The target was a protein from a Flavobacteriales bacterium that contains a co-chaperone DjlA N-terminal domain. Its site spanned several helices and nearby loops, mixing charged and nonpolar side chains. Nothing was measured at the bench: all structures and outcomes here were computed.

Target sequence: MNDQKEDVYAALGHLFYSIAASDGNVAPAEAAKLKALVKAEWMPLEPSRDAVGTDLAYYIEIGFDHAHSSELGPEQAFDRFSTAFHDAPAAFDASTRHMVLRTAKAVANAFAGKSKAEQKVIDRLEKLFA

Starting 74-residue minibinder: MSEVERLFEEWEGKFPDEIRRLREVLEELRRGEIDAFEARDRASEIVQEMMRKDLDEAIKLLKALYREVRRLSQ

This is the structural model for those sequences.
């Protein structure tokens, strides 16, 4: 269960990479800014009530770095996240899904907010969670 | 002066509508009209409007806002 959860959270790194990479390659400076943005969005507000801990954000960063260094295509990276989600949907409660959507929207606006393709990725994510 | 208010003053000239709305979110939270999770959601949406124009400053502001939301929610 813990290994499965960690793998699913690393797969979130692939999701956020897929959004940032939808317009092309992610420069190293952009990758650093993306990781800072993800860390901010996953900051715990009320630790006793917040579903996300600091260690989960760490696995997201590892997953992002893996996708980035492997130069995955955006569709390949999204498909890896989708597969991980379907293998362990219980790892994503309602609060976590909401945080994922909020972070995905922020990444899309930061790196690719000019493209209808990024809105299509957000729409795909919303359908996956429905 | 808090970090979030310093950043508001710094960026007010460039993003007057966004900063006004962010002040409203924090005041509603301070008055107990919304909870921390709603304040975070609204703050994130407003800061996202700034990200296309100045990502580095938007990230700084977002971090400061979430710290303030956490502080006000104690």
């Amino acid at each position: 269960m813990n290994d499965q959860k960690e793998d699913v959270y690393a797969a979130l790194g692939h999701l956020f990479y897929s959004i940032a990479a939808s317009d092309g390659n992610v420069a190293p400076a952009e990758a650093a800014k993306l990781k800072a943005l993800v860390k901010a969005e996953w900051m715990p507000l009320e630790p006793s009530r917040d579903a996300v801990g600091t260690d989960l954000a760490y696995y997201i960063e590892i997953g992002f770095d893996h996708a980035h260094s492997s130069e995955l295509g955006p569709e390949q990276a999204f498909d890896r996240f989708s597969t991980a989600f379907h293998d362990a949907p219980a790892a994503f409660d309602a609060s976590t899904r909401h945080m994922v959507l909020r972070t995905a929207k922020a990444v899309a606006n930061a790196f690719a907010g000019k493209s209808k393709a990024e809105q299509k990725v957000i729409d795909r994510l919303e359908k996956l969670f429905a | 002066m808090s970090e979030v208010e310093r950043l508001f003053e710094e960026w007010e000239g460039k993003f007057p509508d966004e900063i006004r709305r962010l002040r409203e979110v924090l005041e509603e939270l301070r008055r107990g009209e919304i909870d921390a999770f709603e304040a975070r959601d609204r703050a994130s949406e407003i800061v996202q409007e700034m990200m296309r124009k100045d990502l580095d400053e938007a990230i700084k502001l977002l971090k400061a806002l979430y710290r303030e939301v956490r502080r006000l929610s104690q």

The binder faced the site with its third and fourth helices. Each variant was built on the reference, the best design so far, and compared with it.

The first variant put valine in place of the binder's Arg40 and glutamine in place of Arg70, and was predicted to impair binding severely. Both arginines had rested against the target's Leu45, with Arg70 also hydrogen-bonding to the Pro44 backbone. The model could not place this variant reliably, leaving the cause open.

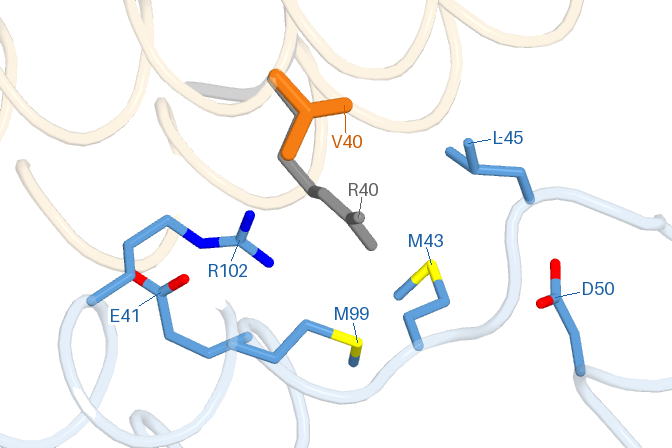
Valine in place of binder Arg40 near target Leu45 and Arg102, with the old side chain gray, the new one orange and target residues blue. In every panel, a dashed line is a polar contact in that particular model; the text follows the consensus of the predictions, so the two can differ.

Asparagine in place of the binder's Asp41, with alanine in place of Gln48, came out far behind in the prediction. Asp41 had formed a salt bridge with target Arg102, and Gln48 a hydrogen bond with target Asn109. The changes removed the charge and the amide behind those links, and no dependable pose emerged.

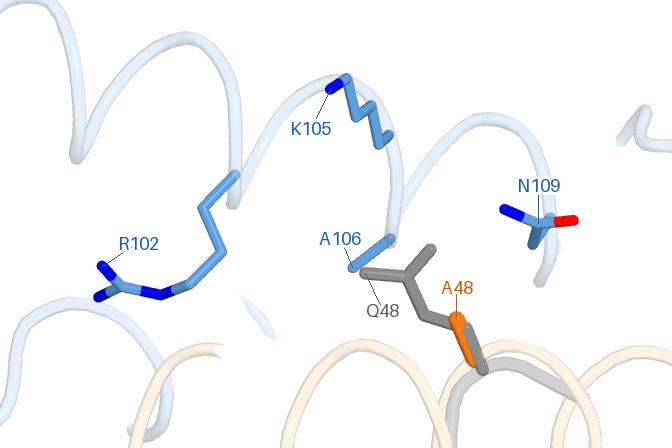
Alanine in place of binder Gln48, laid onto the earlier design's pose near target Lys105, Ala106 and Asn109.

With tryptophan in place of the binder's Met51, a much weaker binder was expected. The flexible methionine had fitted against target Leu37 and Ala110. A rigid double ring may have been too bulky there, though the pose was too uncertain to tell.

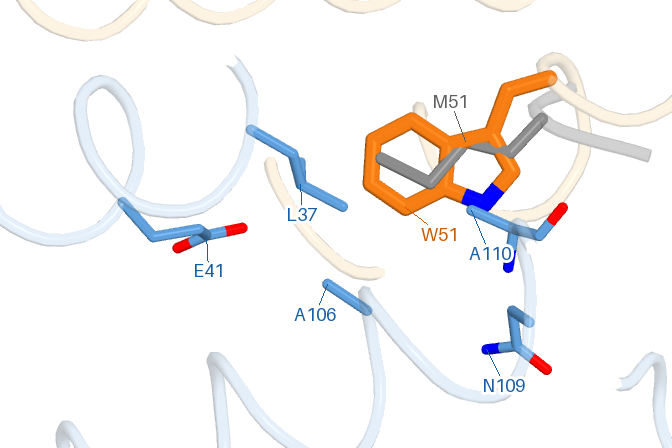
Tryptophan in place of binder Met51, near target Leu37 and Ala110.

Methionine in place of Leu62 and lysine in place of Tyr66, on the binder's fourth helix, were predicted to impair binding greatly. Both original residues had leaned on target Glu41, and the tyrosine had hydrogen-bonded to it. Again, the model found no convincing arrangement.

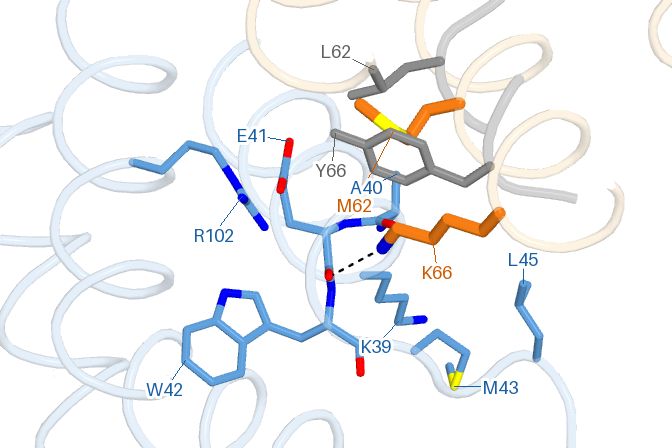
Lysine in place of binder Tyr66 and methionine in place of Leu62, near target Ala40 and Glu41.

Isoleucine in place of the binder's Phe37, with glutamate in place of Lys63, came out ahead in the prediction and became the reference. Phenylalanine had pressed against target Glu46, Arg49 and Asp50, whereas isoleucine only grazed Leu45 and His98. Position 63 stayed peripheral. Binder Arg70 gained a salt bridge with target Asp50, perhaps because the ring had made way, but neither change was tested alone.

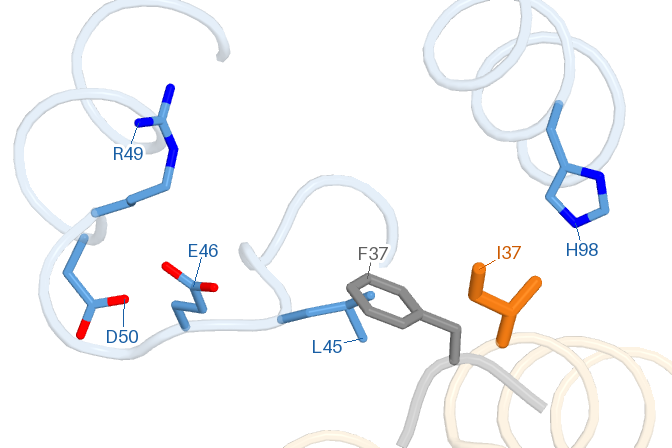
Isoleucine in place of binder Phe37, near target Leu45, Asp50 and His98.

Asparagine in place of the binder's Gln48 and phenylalanine in place of Arg70 gave what was expected to be a far weaker binder. The shorter amide lost the hydrogen bond to target Asn109. The uncharged ring kept neither the salt bridge to target Asp50 nor the bond to the Pro44 backbone.

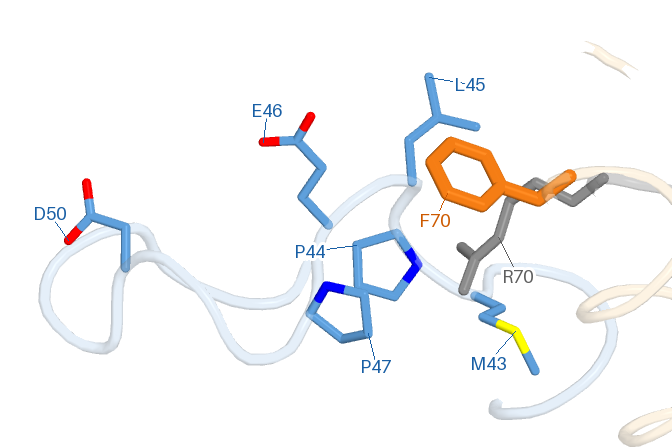
Phenylalanine in place of binder Arg70, near target Leu45, Glu46 and Asp50.

Glutamine in place of the binder's Arg52 was predicted to improve binding, and was carried forward. Arginine had hydrogen-bonded to target Asn109 but sat close to the positive Lys114. Glutamine only brushed Asn109, so relief from charge repulsion plausibly outweighed the lost bond.

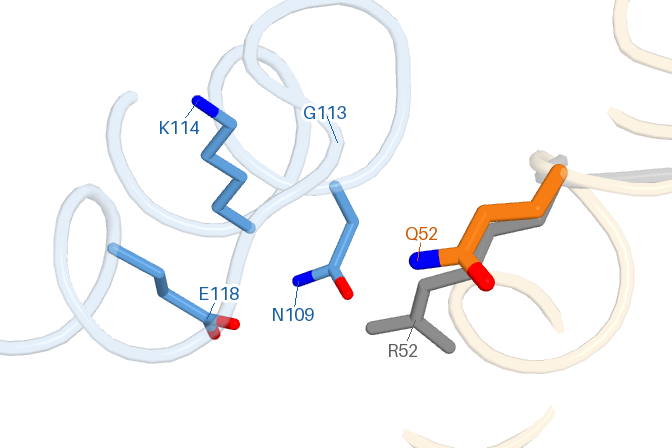
Glutamine in place of binder Arg52, near target Asn109 and Lys114.

Asparagine in place of the binder's Asp56, with tryptophan in place of Arg70, fell far behind in the prediction. Both changes removed salt bridges, to target Lys33 and Asp50 respectively. Tryptophan lay along the target's Leu45, Glu46 and Pro47, but the new packing apparently could not compensate.

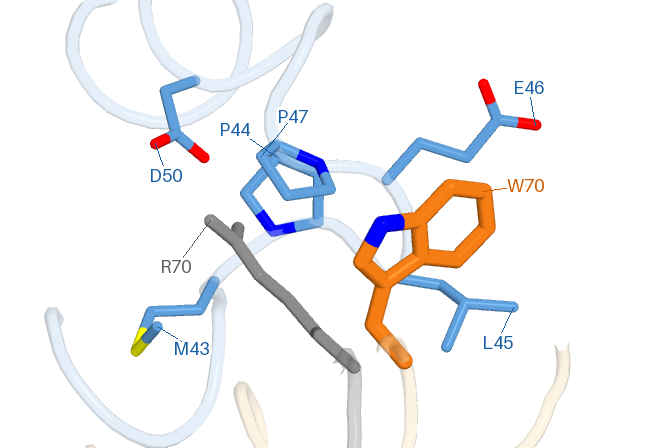
Tryptophan in place of binder Arg70, near target Leu45, Pro47 and Asp50.

Valine in place of Leu29, in the binder's second helix, was predicted to impair binding. Neither residue had lasting contact with the target, yet binder Arg70 lost its salt bridge to target Asp50. The smaller side chain may have altered how the binder's helices sat together.

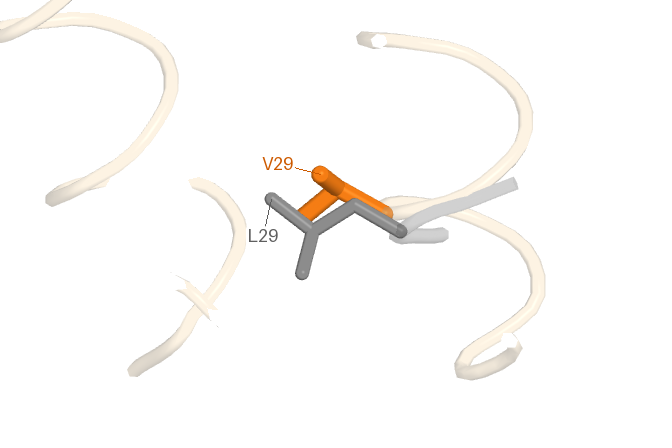
Valine in place of binder Leu29, with no target residue close enough to draw.

A much weaker binder was expected from glutamate in place of the binder's Arg40 and lysine in place of Gln48. Glutamate turned a like-charge encounter with target Arg102 into a salt bridge, but gave up packing on Leu45. Lysine bonded to target Asn109 through backbone and lost contact with Lys105, which may have repelled it. An added salt bridge did not guarantee a better prediction.

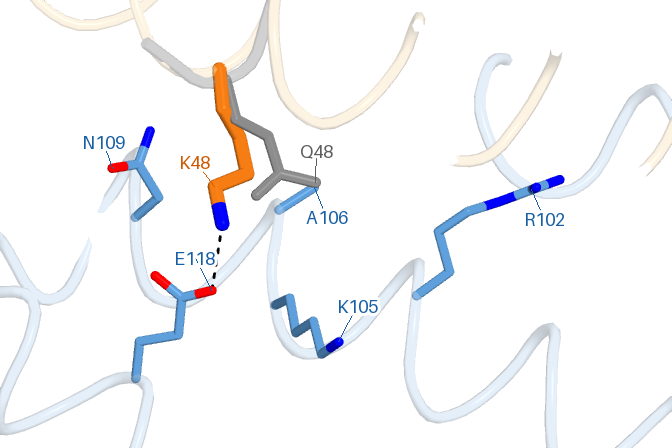
Lysine in place of binder Gln48, near target Lys105, Ala106 and Asn109.

Alanine in place of the binder's Ile37 and valine in place of Ile59 came out behind in the prediction. Alanine lost a faint contact with target His98, while valine kept Ala36 and Leu37 but no longer reached Lys33. Either trimming could have loosened the fit.

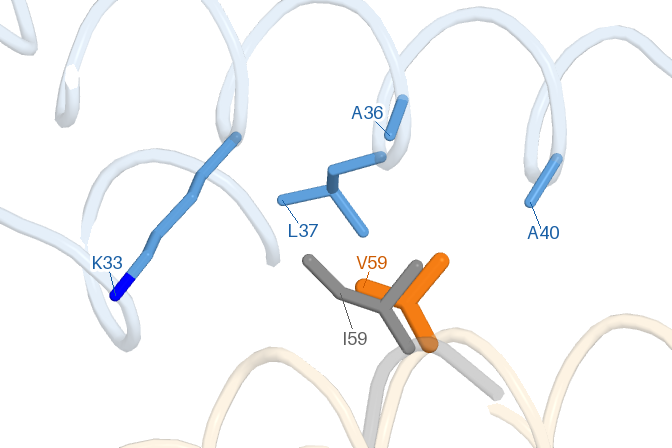
Valine in place of binder Ile59, near target Lys33, Ala36 and Leu37.

Phenylalanine in place of Trp11 in the binder's first helix, with leucine in place of Ala43 in its third, was expected to make a stronger binder, and this became the reference. Neither position engaged the target steadily, before or after. Better internal packing was possible, but the contacts offered no explanation.

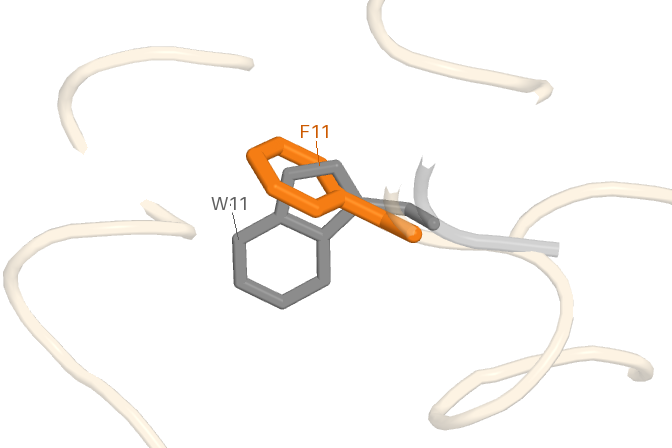
Phenylalanine in place of binder Trp11, with no target residue close enough to draw.

Histidine in place of the binder's Ser44 and valine in place of Met51 were predicted to impair binding. Histidine preserved the hydrogen bond to target Glu41 and added contact with Ala106. Valine fell short of target Leu37 and Ala106, suggesting that methionine's reach mattered, although histidine's bulk may also have contributed.

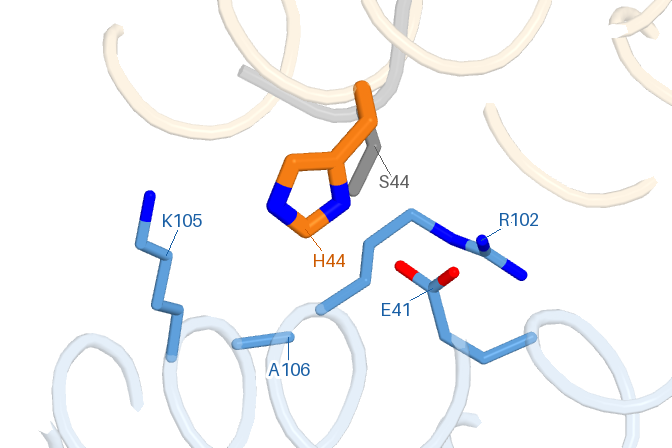
Histidine in place of binder Ser44, near target Glu41, Arg102 and Ala106.

Methionine in place of the binder's Arg67, with tyrosine in place of Arg70, came out far behind in the prediction. Methionine still packed against target Met43. Tyrosine lost Met43, Leu45 and the Asp50 salt bridge, making it the likelier cause.

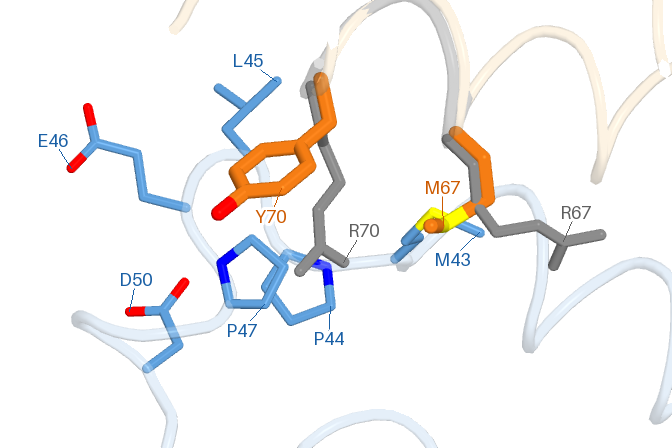
Tyrosine in place of binder Arg70 and methionine in place of Arg67, near target Met43, Pro47 and Asp50.

Serine in place of the binder's Asp41 and histidine in place of Tyr66 were expected to give a far weaker binder. Serine scarcely reached target His98 and Arg102, both formerly bonded to the aspartate. Histidine hydrogen-bonded to the target's Ala40 backbone instead of Glu41, so both positions lost their original polar partners.

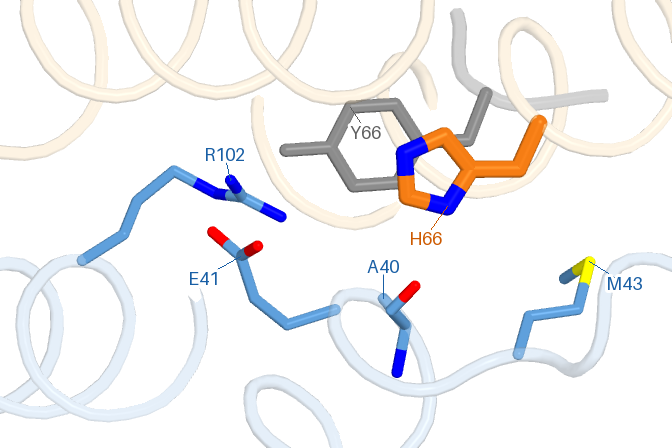
Histidine in place of binder Tyr66, near target Ala40, Glu41 and Met43.

Alanine in place of the binder's Ser44 was predicted to impair binding sharply. It still touched target Arg102 but had no hydroxyl to offer Glu41. Because this change came alone, it was good evidence that the hydrogen bond mattered in the model.

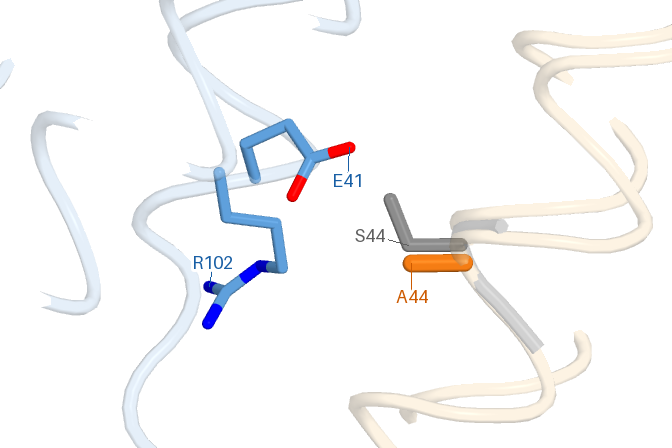
Alanine in place of binder Ser44, near target Glu41 and Arg102.

Glycine in place of the binder's Asp41, with leucine in place of Arg70, landed far behind in the prediction. Glycine, which also tends to destabilize helices, gave up the bonds to target His98 and Arg102. Leucine retained packing on target Leu45 and Pro47 but could not pair with Asp50.

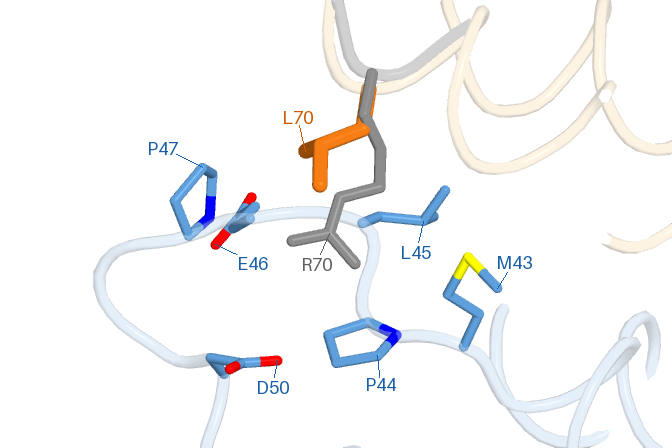
Leucine in place of binder Arg70, near target Leu45, Pro47 and Asp50.

The best design carried phenylalanine in place of Trp11, isoleucine in place of Phe37, leucine in place of Ala43, glutamine in place of Arg52 and glutamate in place of Lys63. It was expected to be a much stronger binder than the start, and its interface was modelled with confidence.

Final sequence: MSEVERLFEEFEGKFPDEIRRLREVLEELRRGEIDAIEARDRLSEIVQEMMQKDLDEAIKLLEALYREVRRLSQ

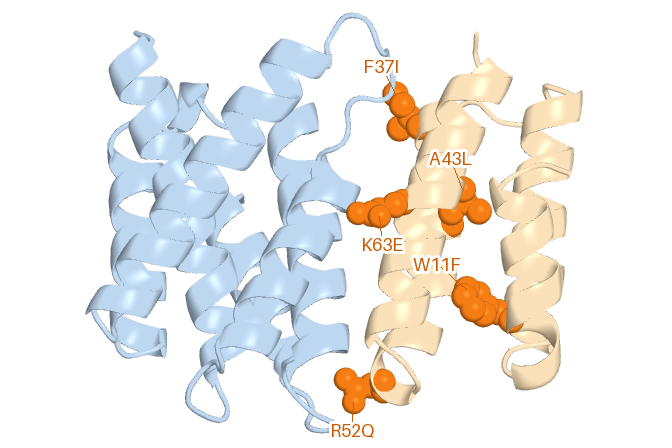
The final complex, with the target pale blue, the binder pale orange and side chains that differ from the start as orange spheres.

For this target, the predictions favored well-matched polar partners: binder Ser44 for target Glu41, Asp41 for target His98 and Arg102, Gln48 for target Asn109, and Arg70 for target Asp50. Every replacement at these positions came out behind, though only Ser44 was changed alone. Paired changes also lent some support to binder Tyr66 beside target Glu41, Asp56 opposite target Lys33, and Arg40 against target Leu45.

Around target Leu37 and Ala110, the predictions favored medium-sized nonpolar side chains, namely the binder's Met51 and Ile59, alongside the untested Leu55. They preferred neutral glutamine to arginine at binder position 52, near target Lys114, and, less certainly, isoleucine at 37. The changes to avoid were a bulky ring at 51, loss of the hydrogen bond at 44, uncharged residues at 41 or 70, and shrinking Leu29, even though it lay away from the interface.